Researcher: The target is the distal tail protein Dit from Parvimonas, possibly just one domain of it.

Target sequence: MGYKLIFNEKNLDDTIADYTTIDVKGRGLFVRNINSISISGRDGEYITESKYPGRKVIVDFLINSKNHLEYFKTMQKLNNIINSEKDVIFKVTDEEGYRIGRVTEVTDPAINKGVGSFTIFCQNPFVFGDKLTVDKTIKSKYSLDVKIENITAKITNGTNKVILRNETKGTKIILNGNFTKDDILEISKEKIFLNKKDIKSYLDFVESDYHDFKLFDNNVVTITNATNLKIEYRERWY

Starting binder sequence: GKYTREEFEEALEKLEIILEKAKENMSEEIKDEALEQLKKVMKYVKDFKNSDDEEDKEVVEEAYDVAFELNVVLYDYLDQQ

Computed backbone of the complex, before any changes:
């Protein structure tokens, strides 16, 4: 009953006096979309694709304004907070973790007093936990792979090759180039930096599993020719 | 080297087209097509990466940018699997 919605760092229930969050739907059971085919002369179907769809989180809210003027002031405040061209972080106070999405649909309440709604579309449909850091072995309570935020290390010796490995899954990221002792390496989805300089050209695009480098609970990570390995990640769940 | 710049540019143009398709609608078929073309482009990169010719250097740099962007797009696709 006492839900509060924190949207883009603003608690709507605390920021907007006439506004109360009354329900947040769409956070329940979640399943993969399945594509399949039938083959003539054979029983059953064969699954060809299985992936999670986007999630719609529907926020129902109550407006209880004193008069017409206060109602429109409240609607202006709400519009200023919930409209976004980019996905934003939001959190419902009855759960741990945060979600990412943007508002795509609205239904206005009756003027002065009434129930309205807005839908937050989460194209990435998961919930994300707090940032965690490990130096070797991933720990997660959940079956999904973690969201990797950043991987950093310090080069220990001059070399022309550095390999980051998930020893458990057998996947790797291979970097070929010039590395000098004490260089600081950073690897993430969006960047590969050496001393803040972009080194994407060092990536072995063919032999690396960069696009499929996933880390699950109890996976062991190593790196060659480097020390001070730090893996920053978030647990994620349905 | 072993290949002409025109052959390299043609292979890179094909990869750029696949990348744009992948950005619109990724599928397992497009992923497989992209990875195959990426291998072809990287063979050319290996041949041209040490060239002193400024036009060759430009094509190599573009190839790295396209290859990296493709990997980010593939990562996002697989992240939702």
């Amino acid at each position: 009953m006492g839900y509060k919605l924190i949207f883009n760092e603003k608690n709507l229930d605390d920021t907007i006096a006439d506004y109360t969050t009354i329900d947040v739907k769409g956070r329940g059971l979640f399943v993969r979309n399945i594509n399949s085919i039938s083959i003539s002369g054979r029983d059953g179907e064969y699954i060809t694709e299985s992936k999670y769809p986007g999630r719609k989180v529907i926020v129902d809210f109550l407006i209880n304004s004193k008069n017409h003027l206060e109602y429109f002031k409240t609607m202006q405040k709400l519009n200023n907070i919930i409209n976004s061209e980019k996905d934003v972080i939001f959190k419902v106070t009855d759960e741990e973790g945060y979600r990412i999405g943007r508002v795509t649909e609205v239904t206005d309440p009756a003027i002065n007093k009434g129930v309205g709604s807005f839908t937050i579309f989460c194209q990435n449909p998961f919930v994300f936990g707090d940032k965690l850091t490990v130096d070797k072995t991933i720990k997660s309570k959940y079956s999904l792979d973690v969201k990797i935020e950043n991987i950093t290390a310090k080069i220990t010796n001059g070399t022309n090759k550095v390999i980051l490995r998930n020893e458990t899954k057998g996947t790797k990221i291979i970097l070929n180039g010039n590395f000098t002792k004490d260089d600081i390496l950073e690897i993430s989805k969006e960047k590969i930096f050496l001393n803040k300089k972009d080194i994407k050209s060092y990536l072995d695009f063919v032999e690396s599993d960069y696009h499929d480098f996933k880390l699950f609970d109890n996976n062991v990570v190593t790196i060659t020719n480097a020390t001070n390995l730090k893996i920053e990640y978030r647990e994620r769940w349905y | 080297g072993k290949y002409t710049r025109e052959e390299f540019e043609e292979a890179l143009e094909k990869l750029e087209i696949i990348l744009e398709k992948a950005k619109e609608n990724m599928s397992e078929e497009i992923k497989d097509e992209a990875l195959e073309q990426l291998k072809k482009v990287m063979k050319y990169v290996k041949d041209f990466k040490n060239s002193d010719d400024e036009e060759d250097k430009e094509v190599v740099e573009e190839a790295y940018d396209v290859a990296f962007e493709l990997n980010v797009v593939l990562y996002d696709y697989l992240d939702q699997q």

Modeller: All structures and binding effects here are predicted by computation, not measured.

Researcher: The first mutant is Y77R, in the binder's third helix, where the tyrosine only grazes target E49 and K51. What happens?

Modeller: The modelled interface improves, and this becomes the baseline. The arginine finds no lasting partner, and the binder's N71, L78 and D79 each give up a contact, so the contacts don't explain the gain.

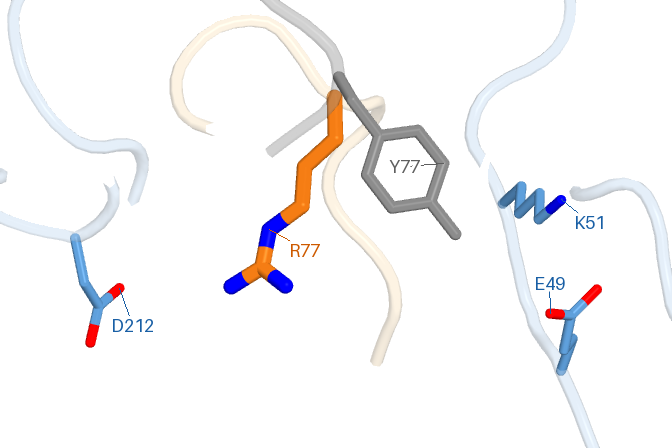
Y77R near target E49, K51 and D212, with the old side chain in gray, the new one in orange and target residues in blue. In every panel, a dashed line is a polar contact in that particular model; the discussion ignores those that don't recur across predictions.

Researcher: What about Q80L, near the end of that helix? The glutamine rests against target K51.

Modeller: That is a large predicted loss, with no reliable binding pose. Leucine may suit a charged neighbour less well than a polar amide does.

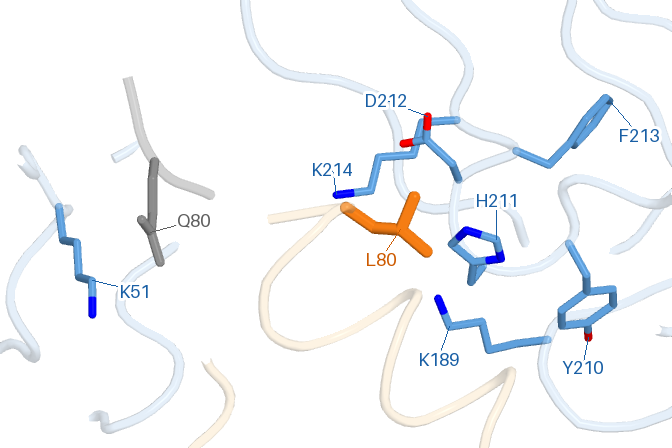
Q80L overlaid on the earlier design's pose, with target K51, H211 and K214 among the residues shown.

Researcher: And Q80L together with K40E? Binder K40, in the second helix, has no regular contact with the target.

Modeller: The pair is predicted to boost binding, and both edits enter the baseline. L80 now lies against target N124 and F126, where the aromatic ring plausibly suits a hydrophobic partner. E40 stays clear of the target. Adding it changes the fate of Q80L, perhaps through charge, but no contact shows how, and K40E is untested alone.

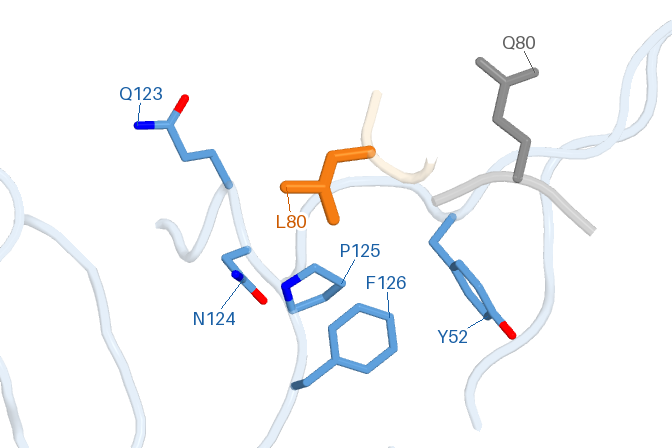
Q80L beside target Y52, N124 and F126, with the old binder overlaid on the new pose.

Researcher: How does Q81I fare? The binder's terminal glutamine just brushes target K51 and Y52.

Modeller: The modelled interface deteriorates sharply, and the binder's placement becomes uncertain. An exposed chain end may prefer a polar residue, though such light contacts hardly account for the size of the loss.

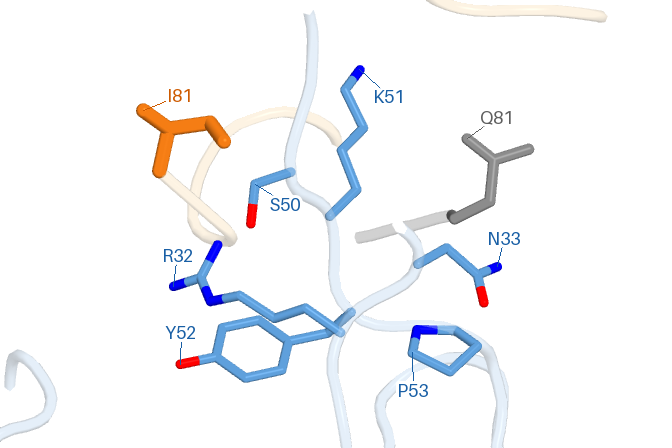
Q81I superimposed on the earlier design's pose, near target R32, K51 and Y52.

Researcher: Take L74Y with Y75W, in the third helix. Both original residues touch target H211, and Y75 also meets target K214.

Modeller: Together they are predicted to diminish binding greatly. Y74 keeps H211, but W75 lies against target I148, S188, K189 and Y210 instead. Binder L78 picks up target K214, while binder D79 loses its salt bridge to that lysine and binder Y64 leaves target K200. The extra bulk may shift the helix, though neither edit can be blamed individually.

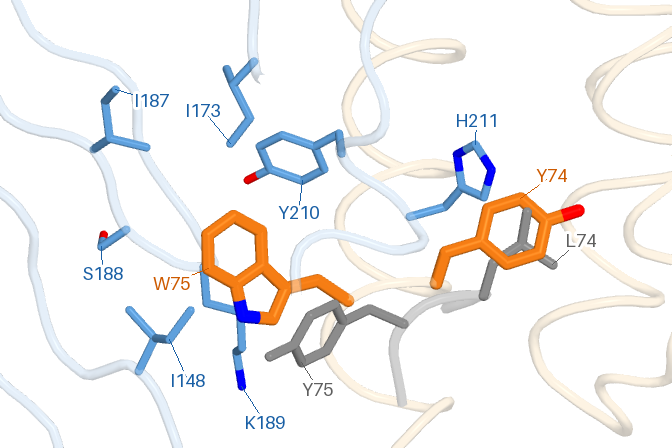
L74Y and Y75W among target residues including I148, K189, Y210 and H211.

Researcher: What does Y64R do? This tyrosine, earlier in the third helix, sits against target K200, S201 and F205.

Modeller: It brings a large predicted loss, leaving no dependable pose. Arginine probably cannot replace the ring's packing with F205, and it puts a positive charge near K200.

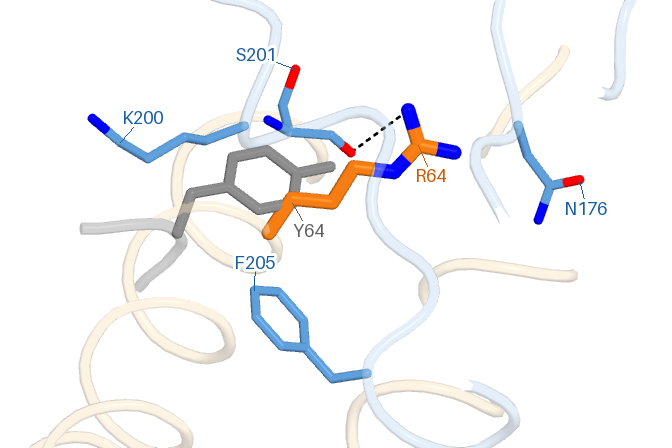
Y64R with target N176, K200, S201 and F205.

Researcher: And Y75G, at the tyrosine that leans on target H211 and K214?

Modeller: The modelled interface deteriorates badly, and no clear docking emerges. Glycine removes the whole side chain and tends to loosen helices, and either could matter.

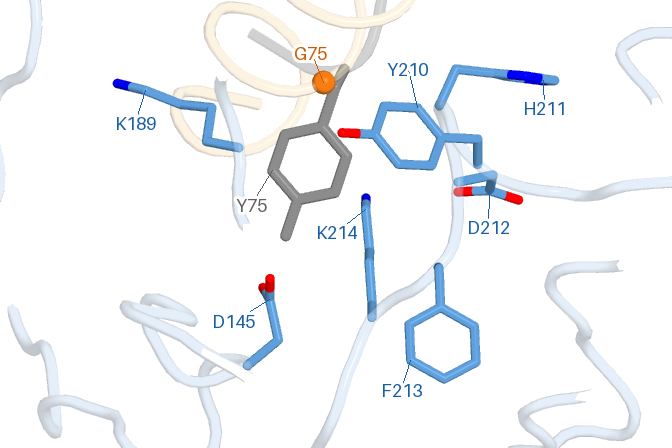
Y75G near target K189, H211 and K214.

Researcher: M42L is in the binder's second helix, where methionine contacts target F205 and V206. How does it turn out?

Modeller: It is predicted to diminish binding steeply, with the pose left unresolved. Both residues are hydrophobic, so shape is the likely issue: methionine's long, flexible chain may fit where branched leucine cannot.

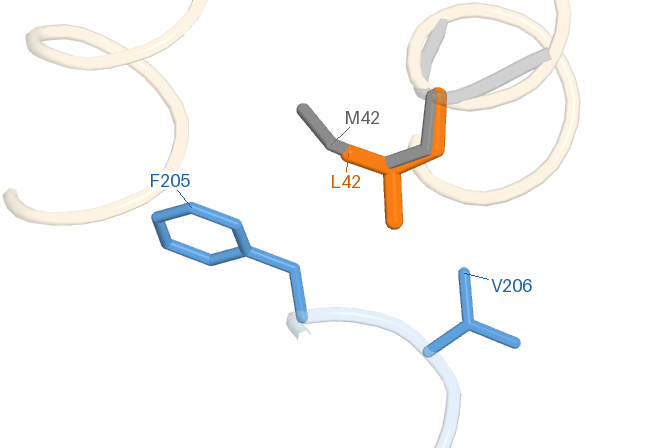
M42L placed on the earlier design's pose, beside target F205 and V206.

Researcher: What about N71V, midway along the third helix? The asparagine lies against target Y210 and hydrogen-bonds to the backbone of target H211.

Modeller: The predicted loss is large, and no trustworthy pose remains. Valine's side chain cannot hydrogen-bond, so it may be a poor neighbour for this loop's polar backbone.

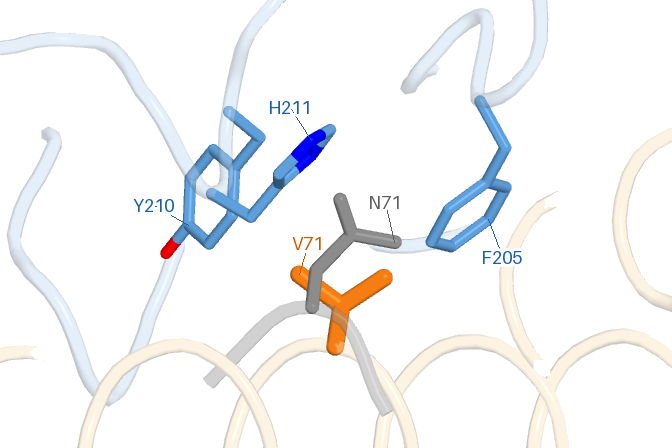
N71V with target F205, Y210 and H211.

Researcher: Consider Y64P with L80M. Binder Y64 contacts target K200, S201 and F205, while binder L80 meets target N124 and F126.

Modeller: The modelled interface deteriorates severely, with no settled arrangement. Proline removes the ring and disrupts helical hydrogen bonding, making it the likelier cause, but the two effects aren't separated.

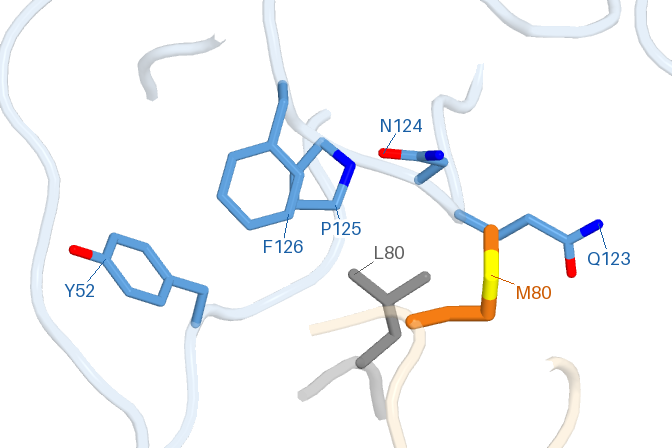
L80M, from the mutant that also carries Y64P, near target Y52, N124 and F126.

Researcher: Y75E puts an acid in place of the ring touching target H211 and K214. What follows?

Modeller: A large predicted loss, without a convincing pose. Glutamate could in principle pair with K214, but it lacks the ring's flat surface and might be repelled by target D145 or D212.

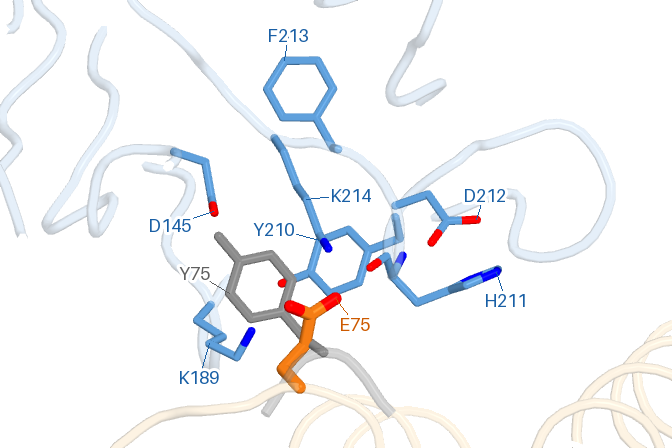
Y75E amid target D145, H211, D212 and K214.

Researcher: And K31N, in the second helix? The lysine makes only glancing contact with target H211.

Modeller: It is predicted to diminish binding heavily, and the binder has no well-defined position. So faint a contact doesn't explain that; lost positive charge or a less stable helix are possibilities.

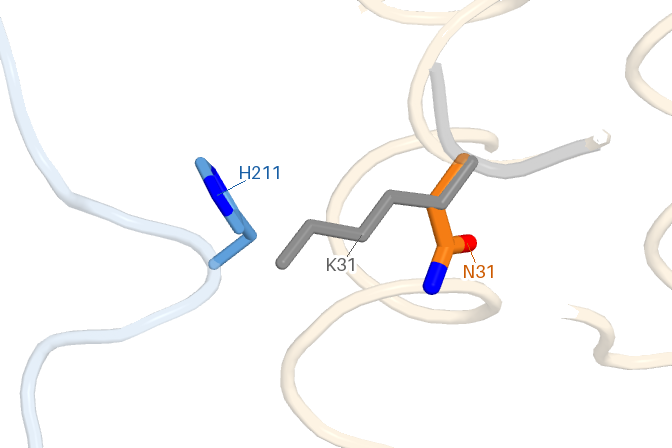
K31N overlaid on the earlier design's pose, near target H211.

Researcher: Y75F removes the hydroxyl from the tyrosine against target H211 and K214. What is the result?

Modeller: The modelled interface deteriorates drastically, with no reliable pose. Evidently the ring alone isn't enough. Tyrosine's shape and polar tip may both matter, although no hydrogen bond from that hydroxyl is evident.

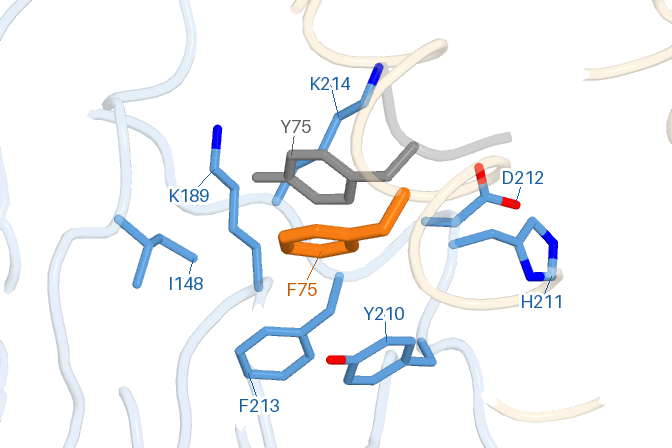
Y75F with target residues including I148, K189, H211 and K214.

Researcher: How about N71S with D76T, both in the third helix? N71 touches target Y210 and bonds to the target's H211 backbone, while D76 forms a salt bridge with target K189.

Modeller: They give a large predicted loss. S71 still touches Y210 but lacks the hydrogen bond, and T76 has no persistent partner. Binder Y64 also loses target K200, and binder Y75 loses target K214. Removing two polar links probably loosens the helix's hold, though their shares are unknown.

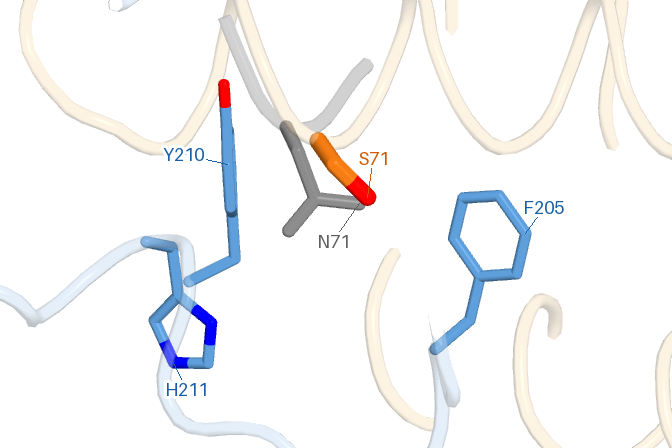
N71S, from the mutant that also carries D76T, beside target F205, Y210 and H211.

Researcher: What does L38I do? This second-helix leucine rests on target F205.

Modeller: It yields a predicted gain and joins the baseline. Isoleucine touches the same phenylalanine. Its different branching may fit the ring more snugly, but there is no new partner to explain the improvement.

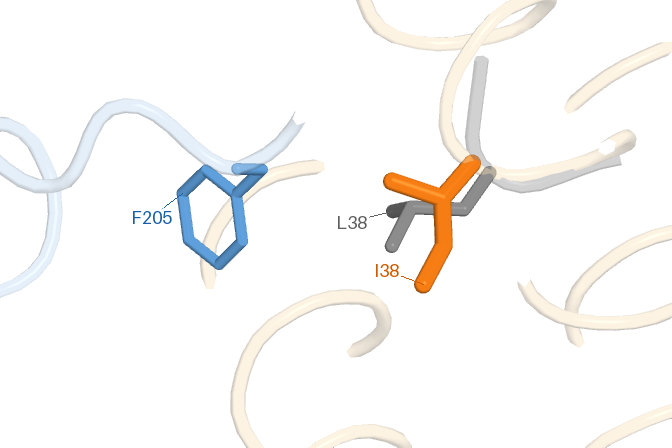
L38I next to target F205.

Researcher: Now N71L with V72I. In this baseline, binder N71 contacts target Y210, and binder V72 contacts target K189 and E190.

Modeller: The combination is predicted to diminish binding substantially, and no credible pose appears. Lost polarity at 71 or crowding at 72 could be responsible.

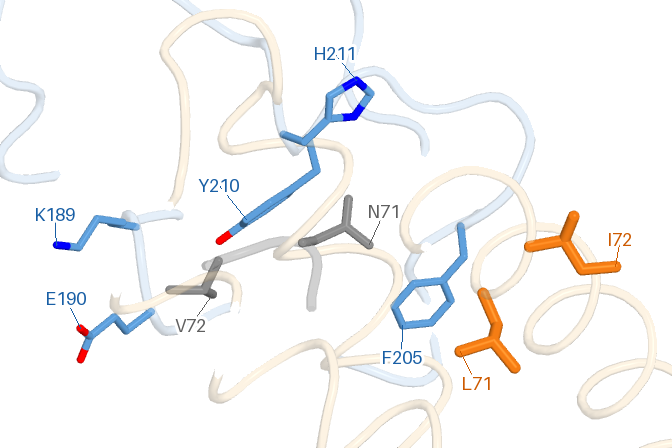
N71L and V72I superimposed on the earlier design's pose, near target K189, E190, Y210 and H211.

Researcher: And N71L alone, replacing the asparagine against target Y210?

Modeller: That too is a large predicted loss with an uncertain pose, so V72I isn't needed for the damage. Valine, leucine and the paired serine all fare poorly, suggesting a preference for asparagine's size and polarity together. Its hydrogen bond is absent from this baseline, so that bond cannot be the whole reason.

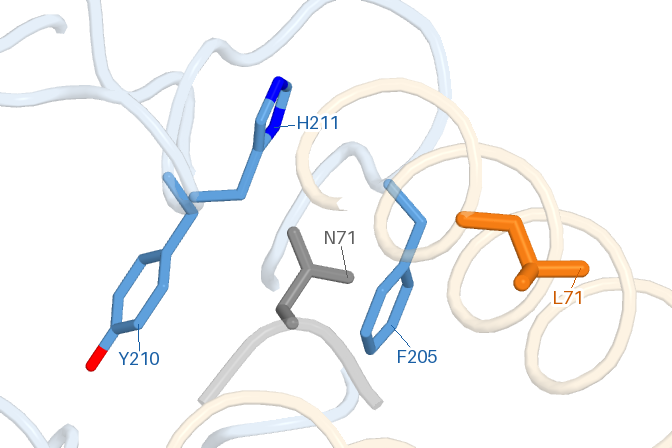
N71L placed on the earlier design's pose, with target F205, Y210 and H211.

Researcher: What about Y3L, in the binder's opening loop, where tyrosine has no consistent target contact?

Modeller: Predicted binding is essentially unchanged, and the baseline keeps Y3. The leucine also stays away from the target, which probably explains the indifference, although binder L80 loses touch with target F126.

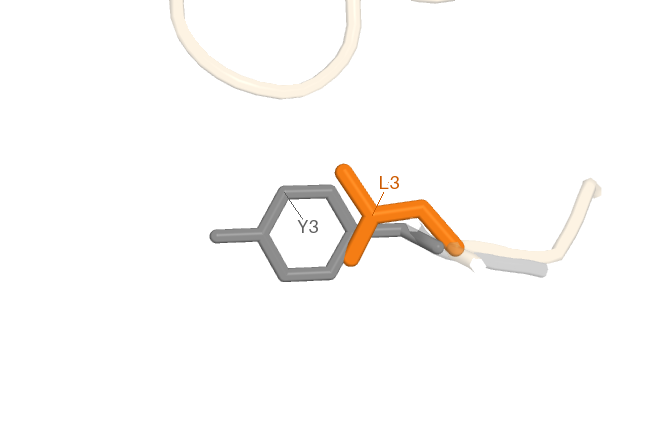
Y3L, with no target residue close enough to be drawn.

Researcher: Which design is best overall?

Modeller: The baseline carrying L38I, K40E, Y77R and Q80L. It shows a large predicted gain over the start, and its interface is modelled with confidence.

Final sequence: GKYTREEFEEALEKLEIILEKAKENMSEEIKDEALEQIKEVMKYVKDFKNSDDEEDKEVVEEAYDVAFELNVVLYDRLDLQ

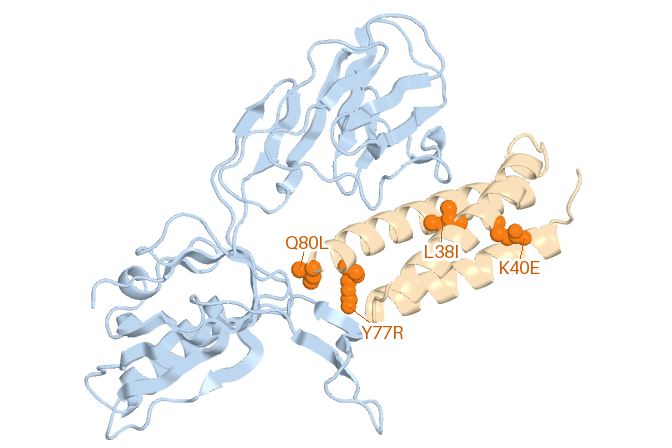
The final complex, with the target in pale blue, the binder in pale orange and side chains that differ from the start as orange spheres.

Researcher: What does this target want from a binder?

Modeller: The predictions favor closely fitted hydrophobic side chains around target F205 and V206, supplied by binder I38, K39's carbon chain, M42, Y64 and A67. Binder F68, untested by edits, spans target I192, L203, F205 and Y210. Along the target's Y210 to K214 loop, they favor asparagine at binder position 71 and tyrosine at 75, with L74 alongside.

Acidic binder residues complement the target's positive charges: D65 pairs with K200, D76 with K189 and D79 with R236. Binder L80 reaches target F126 and forms a backbone hydrogen bond with target Y52, but its predicted benefit appears only alongside E40.

The predictions argue against hydrophobic replacements at binder 71 or 81, added bulk at 74 and 75 together, and giving up either interface tyrosine. Even mild swaps such as M42L and Y75F, or a peripheral one such as K31N, are best avoided, since each is predicted to diminish binding greatly.